Target, an ester cyclase from Chloroflexia bacterium: MSTDVNNALVRRWYDEFINGHDVDVLDALLAPDFVSHFLSGETGRSRDELKQIDGAMYAAFPDLRVAVEDMVVEGDRVAVRYSSQGTHGGNALGVPATGKAIAGTSMDIFRIADGKIAERWAELDFTGLLRQIGALPG

Starting nanobody binder, numbered sequentially: EVQLVESGGGLVQAGGSLRLSCVASGITFTDGLMAWYRQPPGNERDWVATIYGGESGEADSVKGRFTVSRDNAKNTLYLQMNSLEPEDTATYYCWDFDYMIWGQGTLVTVSS

Backbone model:
Amino acid sequence: MSTDVNNALVRRWYDEFINGHDVDVLDALLAPDFVSHFLSGETGRSRDELKQIDGAMYAAFPDLRVAVEDMVVEGDRVAVRYSSQGTHGGNALGVPATGKAIAGTSMDIFRIADGKIAERWAELDFTGLLRQIGALPG
Amino acid sequence: EVQLVESGGGLVQAGGSLRLSCVASGITFTDGLMAWYRQPPGNERDWVATIYGGESGEADSVKGRFTVSRDNAKNTLYLQMNSLEPEDTATYYCWDFDYMIWGQGTLVTVSS
Repeated sequence: MSTDVNNALVRRWYDEFINGHDVDVLDALLAPDFVSHFLSGETGRSRDELKQIDGAMYAAFPDLRVAVEDMVVEGDRVAVRYSSQGTHGGNALGVPATGKAIAGTSMDIFRIADGKIAERWAELDFTGLLRQIGALPG
Repeated sequence: EVQLVESGGGLVQAGGSLRLSCVASGITFTDGLMAWYRQPPGNERDWVATIYGGESGEADSVKGRFTVSRDNAKNTLYLQMNSLEPEDTATYYCWDFDYMIWGQGTLVTVSS
């Protein structure tokens, strides 16, 4: 699998799925047995579960946008550092809209198989997000 | 099957206190995100308090009066409600983010 192909696939994740606020793009990007890992509990999330989670985030942050800051492609792995920004304009993580601006940085690692994204590991600054919308002190 | 069950609601005089409990079955609590909400009669569901790890936050309307806590050994989330006011009358719900599930609620009525 070429470095250019893996790069292009992962850029569609950010450009079309995340920045396009279009969960149905995942049907084109993801392997049938796709799993995403994030949050405590370590139970992987399926394609359909991810659509629900990210759909709720787009409702909470209708202007959410991300920028890829770094991308490293090696073999079947793609590592990404990205920044995000938006406005808390709907219910987010159980908290009603506050109108507050949010910004953060995050990291993903993707595993590519047969021209599809097969697995994702995410590190999100969840505590930072909760603090910015007033759900935690600080 | 994962379930959250709230209890501890009831009728209380203004200025009184109640402690609500939310007991989980089908999971073991961790340091994950949980929250309390309330739905006043005829109104939408409002956020009350959040707990994540060892940190917690409360809505401005209840800050200083309500405290959220969790006992992972008992699989129980608590809401201690002090200095209750008639405006606190609502059905109170617990919520778990990891499982995206609500409890069925417990009614609190604060009489003046």

All structures and binding effects described here are predictions, and none has been measured.

## Variant 1

Is the binder variant Y52→E worth synthesizing for tighter binding? No, it is predicted to bind worse. The binder's Y52, in CDR2, rests against target F126, T127, L130 and L136. With glutamate there, the binder cannot be placed reliably, probably because a charge suits this largely hydrophobic patch poorly.

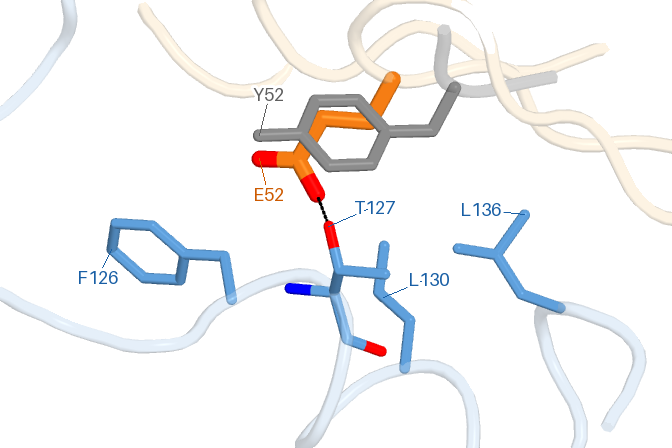
Binder Y52→E, with the old side chain gray, the new one orange, and target F126, T127, L130 and L136 blue. Each close-up shows one of several predicted models, with close polar atoms joined by dashes; a bond that most other predictions lack is treated as absent in the text.

## Variant 2

True or false: T50→I + Y52→K + E55→K + D98→P would cost some binding? True, predicted binding falls sharply, and no clear binding mode emerges. Binder E55 normally forms a salt bridge with target R131, which lysine might repel, but any of the changes could contribute.

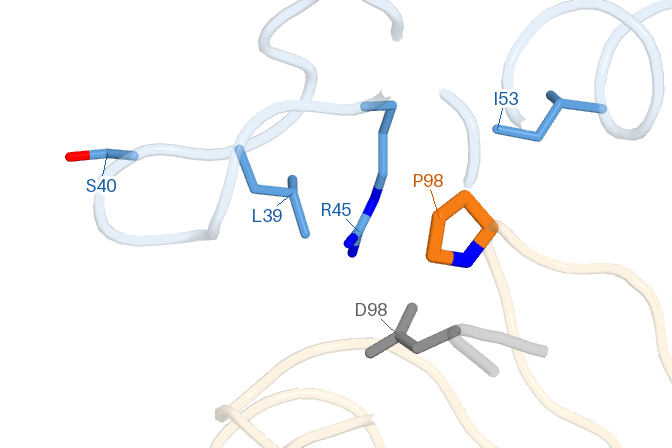
Binder D98→P beside target L39, S40, R45 and I53.

## Variant 3

Is L33→W + E55→A + F97→D + D98→E worse at binding than the running best? Yes, it is predicted to be far worse, and its placement is uncertain. It removes the acid that pairs with target R131 and puts a charge where binder F97 meets target L39, L93 and F126, both plausible costs.

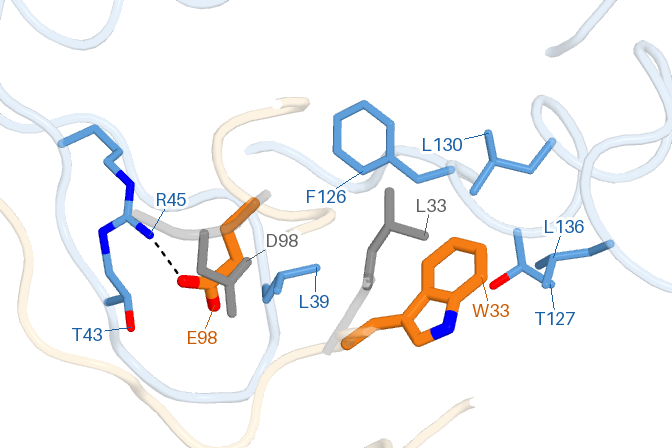
Binder D98→E + L33→W with target L39, R45, F126 and L130.

## Variant 4

Is T30→I + D31→N + G53→R + M100→Q worth making for tighter binding? Yes, it is predicted to bind better and becomes the running best. Binder Q100 brushes target Q52, A56 and A92, whereas methionine grazes I53. The other new residues make little contact. Binder F97 gains target I53 and M57, which may outweigh the lost backbone hydrogen bond from binder D98 to target R45. No single change can take the credit.

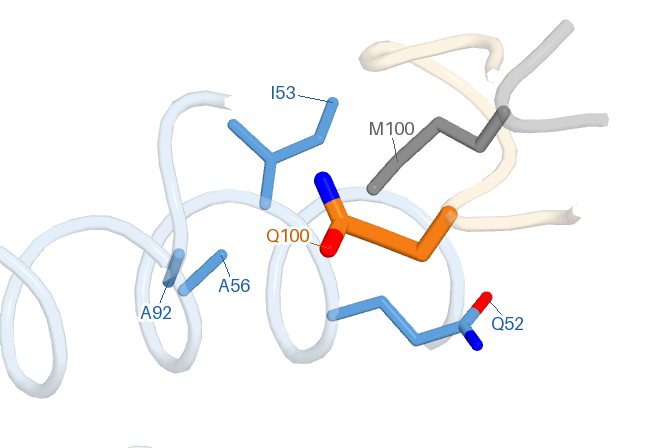
Binder M100→Q near target Q52, I53, A56 and A92.

## Variant 5

True or false: L33→I + R53→Y + F97→V + D98→N would weaken binding? True, modelled binding drops. Binder F97 spans target I53, M57, L93 and F126, but the smaller valine keeps only L93. Neutral N98 on the binder reaches target L39 and E42 but gives up the salt bridge to R45. Either loss may matter.

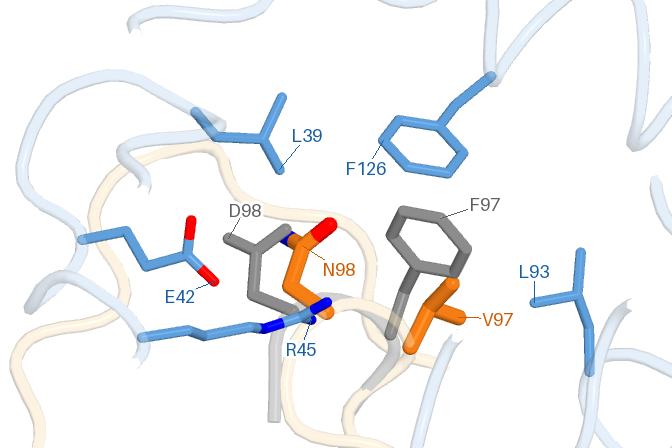
Binder D98→N + F97→V with target L39, E42, R45, L93 and F126.

## Variant 6

Does T50→N + Y52→N + E55→P + S56→G bind worse than the running best? Yes, far worse by prediction, with no dependable fit. Polar asparagines probably substitute poorly for binder T50 against target A135 and binder Y52 against target F126 and L130. Proline also cannot form a salt bridge with target R131.

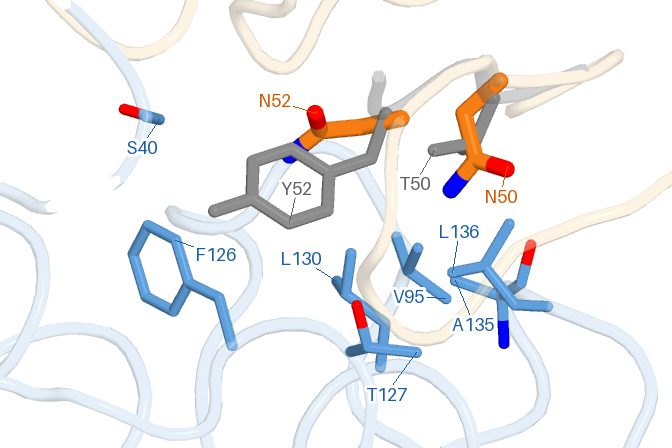
Binder Y52→N + T50→N near target F126, T127, L130 and A135.

## Variant 7

Is D98→R worth synthesizing for tighter binding? Yes, predicted binding improves, and the change is carried forward. Binder D98, in CDR3, pairs with target R45. The longer arginine instead forms salt bridges with target E42 and E49 and hydrogen bonds with T43 and the backbone of T43 and G44. The backbone of binder Y99 also gains a hydrogen bond to target Q52. These gains apparently outweigh the like charge of nearby target R45.

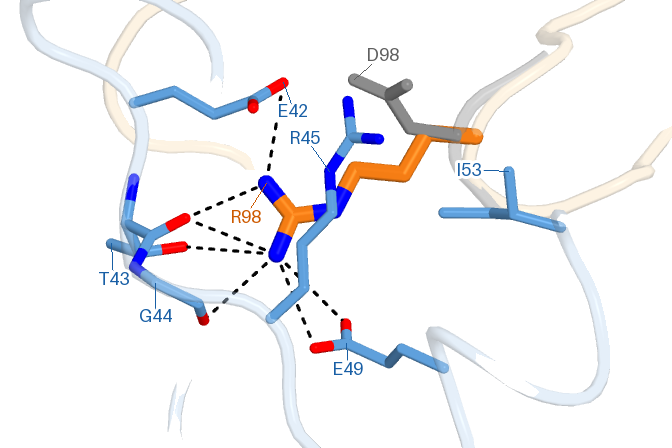
Binder D98→R among target E42, T43, G44, R45 and E49.

## Variant 8

True or false: R53→Y + S56→L + G57→H + R98→N would cost binding? True, the computed loss is large. Binder N98 hydrogen-bonds to target R45 but lacks arginine's salt bridges, while binder W47 and T50 lose target A135. New contacts, from binder Y53 to the target S40 backbone and binder H57 to target L136 and P137, seem unable to compensate.

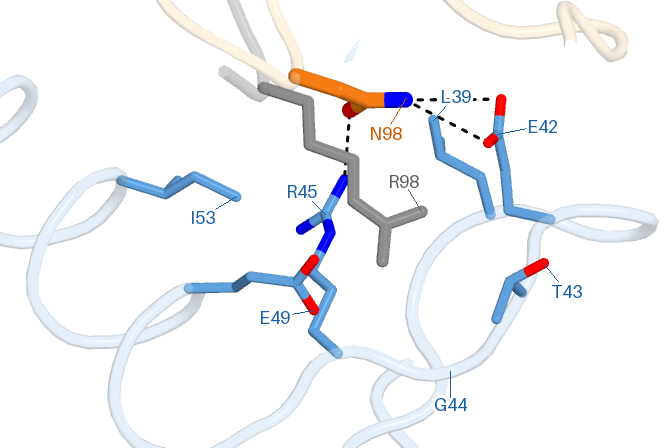
Binder R98→N beside target E42, T43, R45 and E49.

## Variant 9

Is Y52→L + G57→E + W95→Y + Q100→H a weaker binder than the running best? Yes, it is predicted to be much weaker, and it sits differently on the target. Binder position 52 trades target L39, F126, T127 and L130 for L136, and binder position 95 loses target L93 and G94. Shrinking these aromatic anchors may drive the shift.

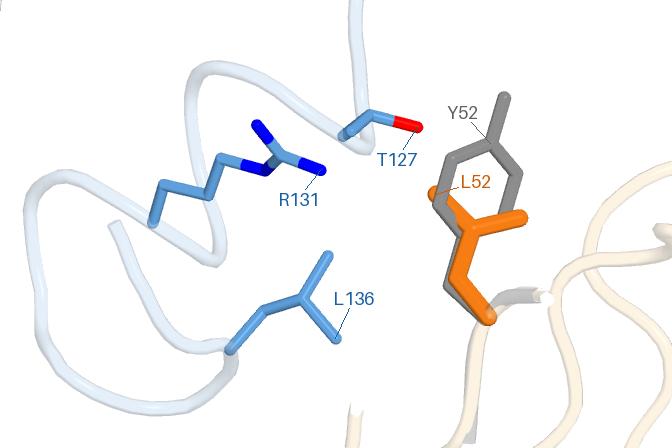
Binder Y52→L with target T127, R131 and L136.

## Variant 10

Would R98→E be worth making to tighten binding? No, it is expected to bind worse. The binder's glutamate pairs with target R45 and hydrogen-bonds to S40, but forfeits the salt bridges to E42 and E49. As with aspartate, engaging target R45 seems less valuable than engaging the acids around it.

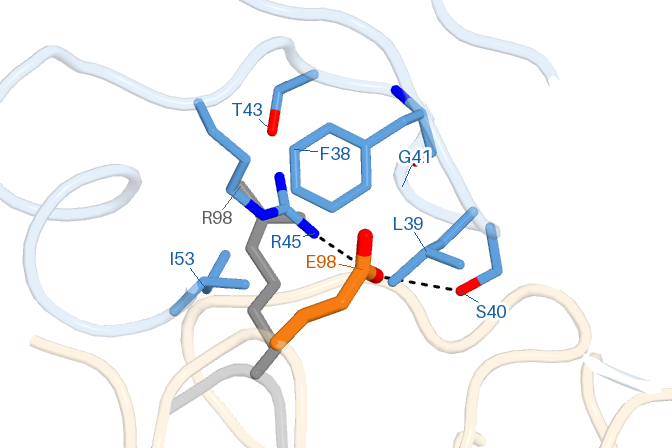
Binder R98→E near target L39, S40, T43 and R45.

## Variant 11

True or false: G32→M + Y52→V + E55→V + Y99→I would reduce binding? True, predicted binding drops steeply, with no trustworthy arrangement of the complex. Though hydrophobic, valine may be too short to replace binder Y52 against target F126 and L130, and it lacks the charge that binder E55 offers target R131. The individual effects remain unresolved.

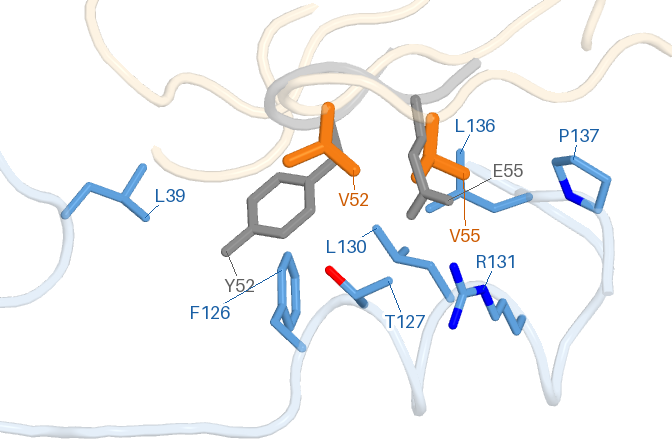
Binder Y52→V + E55→V with target F126, L130, R131 and L136.

## Variant 12

Is I30→T + R53→G + R98→D + Q100→M worse at binding than the running best? Yes, it is computed to be far worse. This restores the starting binder except for N31. Binder position 98 exchanges its polar network for a backbone hydrogen bond to target R45, and binder Y37, T50 and W95 lose contacts too. Variant 7 suggests that losing arginine explains part of the drop.

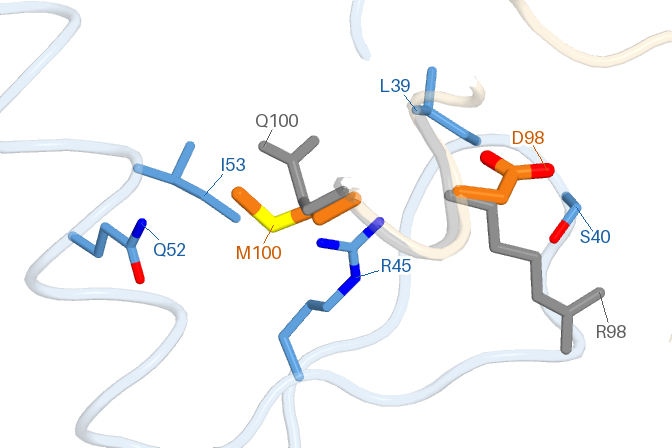
Binder R98→D + Q100→M beside target R45, Q52 and I53.

## Variant 13

Is N31→K + T50→D + Y52→I + F97→Y worth synthesizing for tighter binding? No, predicted binding is far weaker, and the binder's position is unclear. Placing an acid where binder T50 meets target A135 may hurt, as may removing the binder's Y52 ring from target F126 and L130.

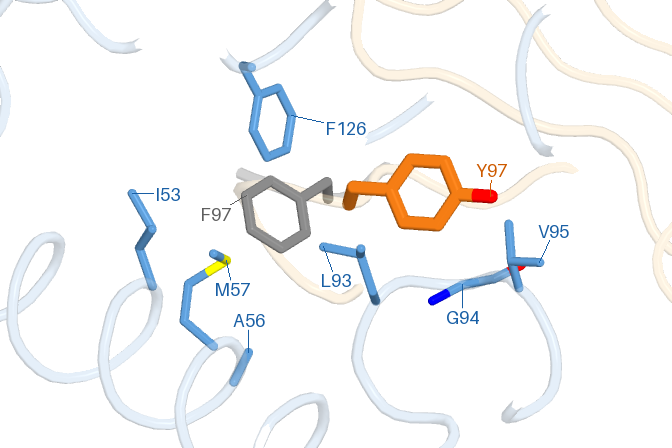
Binder F97→Y among target I53, M57, L93 and F126.

## Variant 14

True or false: G57→F would cost the binder some of its binding? True, a large loss is predicted. Binder G57 only skims target A135, L136 and P137. Phenylalanine presses against target V95, A135 and L136, but binder W47 and T50 lose target A135, and binder L33 loses target L130. The added bulk probably displaces its neighbours, so new contacts need not bring a net gain.

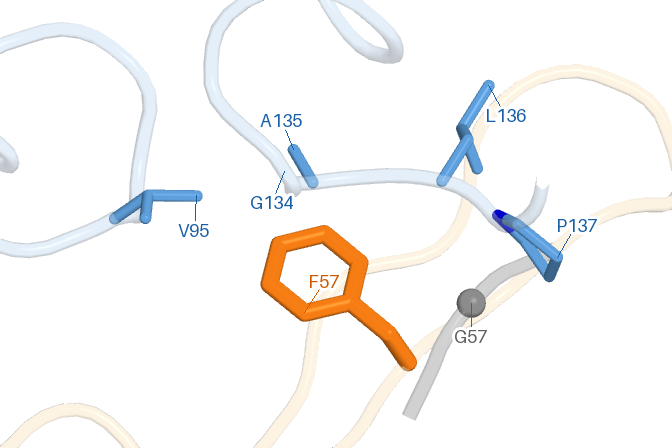
Binder G57→F beside target V95, A135, L136 and P137.

## Variant 15

Does F29→L + G32→P + G57→Q + Q100→R bind worse than the running best? Yes, modelled binding is much worse, with no convincing placement. Binder Q100 lies against target Q52, while the other original residues touch the target only lightly. Replacing the glycines may strain or crowd the binder's loops, but the contacts do not settle the cause.

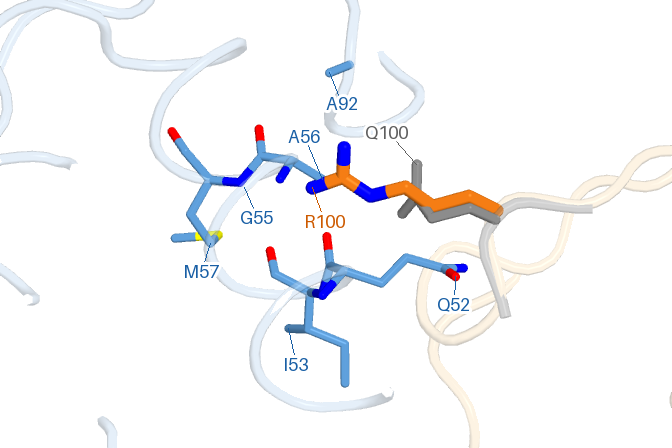
Binder Q100→R near target Q52, I53, A56 and A92.

## Variant 16

Is G32→Y + S56→T + G57→K + F97→R worth making for tighter binding? No, it is expected to bind far worse, and its geometry is uncertain. Arginine probably suits the hydrophobic site of binder F97, formed by target I53, M57, L93 and F126, poorly. Bulk in place of the glycines may add to the cost.

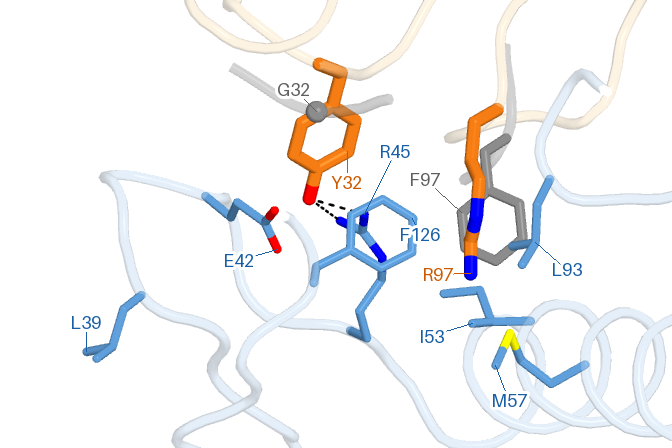
Binder F97→R + G32→Y with target L39, I53, M57, L93 and F126.

## Variant 17

True or false: M34→Q + G54→S + F97→Y + R98→Y would weaken binding? True, predicted binding declines. Binder Y97 keeps most of phenylalanine's contacts but loses target M57. Binder Y98 leans on target F38 and lacks the salt bridges to E42 and E49, a likely cost. Binder positions 34 and 54 have no lasting target contact before or after.

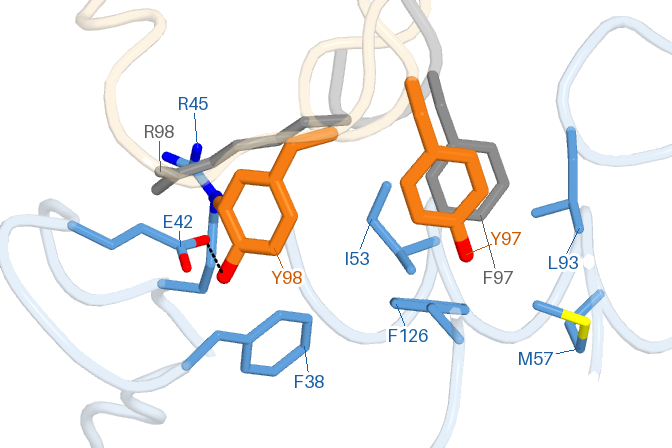
Binder R98→Y + F97→Y with target F38, E42, M57, L93 and F126.

## Variant 18

Is I30→G + M34→Q + R53→L + E58→Y worse at binding than the running best? No, it is predicted to be better, and these changes are kept. Binder L53 grazes target L39, as arginine does, and also T127. The other changed positions make no persistent target contact before or after, so the contacts do not explain the gain.

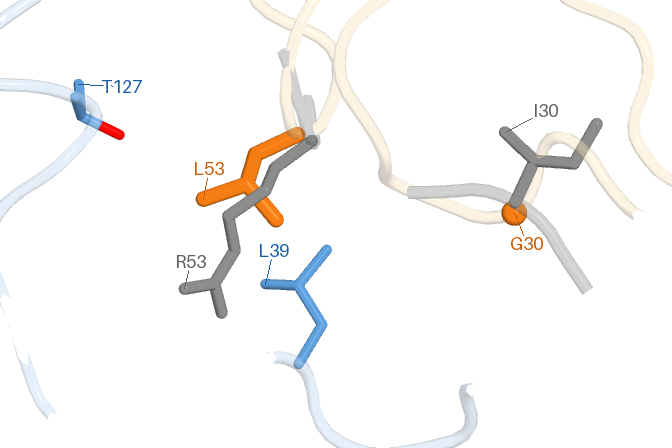
Binder R53→L + I30→G with target L39 and T127.

## What this target wants

Variant 18 is the best design overall and is predicted to bind far better than the start, from which it differs by T30→G + D31→N + M34→Q + G53→L + E58→Y + D98→R + M100→Q.

Final sequence: EVQLVESGGGLVQAGGSLRLSCVASGITFGNGLQAWYRQPPGNERDWVATIYLGESGYADSVKGRFTVSRDNAKNTLYLQMNSLEPEDTATYYCWDFRYQIWGQGTLVTVSS

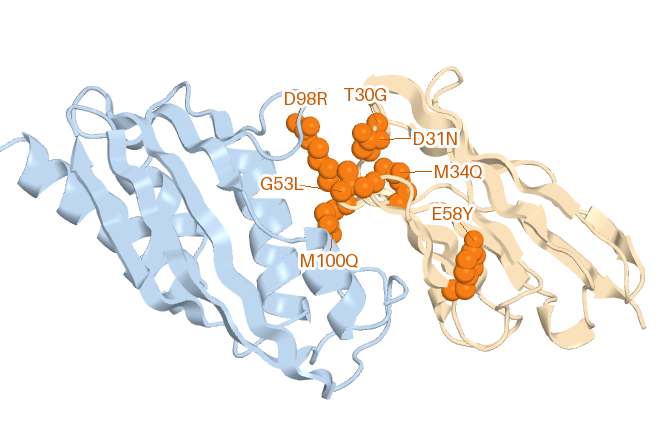
The whole final complex, with the target pale blue, the binder pale orange and side chains that differ from the start as orange spheres.

The predictions favor aromatic residues on the target's hydrophobic surface: binder Y52 against target L39, F126, T127 and L130, and binder F97 against target I53, M57, L93 and F126. Binder L33 adds nonpolar contact with target F126 and L130. The binder's aromatic Y37, W47 and W95 hold the target loop around G94, while binder W47 and T50 meet target A135.

Among polar contacts, they favor arginine at binder position 98, reaching target E42 and E49, which is the only improvement traced to a single change. The best design also keeps acidic binder E55 paired with target R131, and binder Y99 and Q100 beside target Q52. Its G57 leaves room for neighbouring residues and forms a backbone hydrogen bond with target A135.

The predictions argue most directly against an acid at binder position 52 or 98 and a bulky ring at 57. Smaller or charged residues at binder position 97 and loss of the acid at 55 also look unfavorable, though that evidence comes only from combined changes.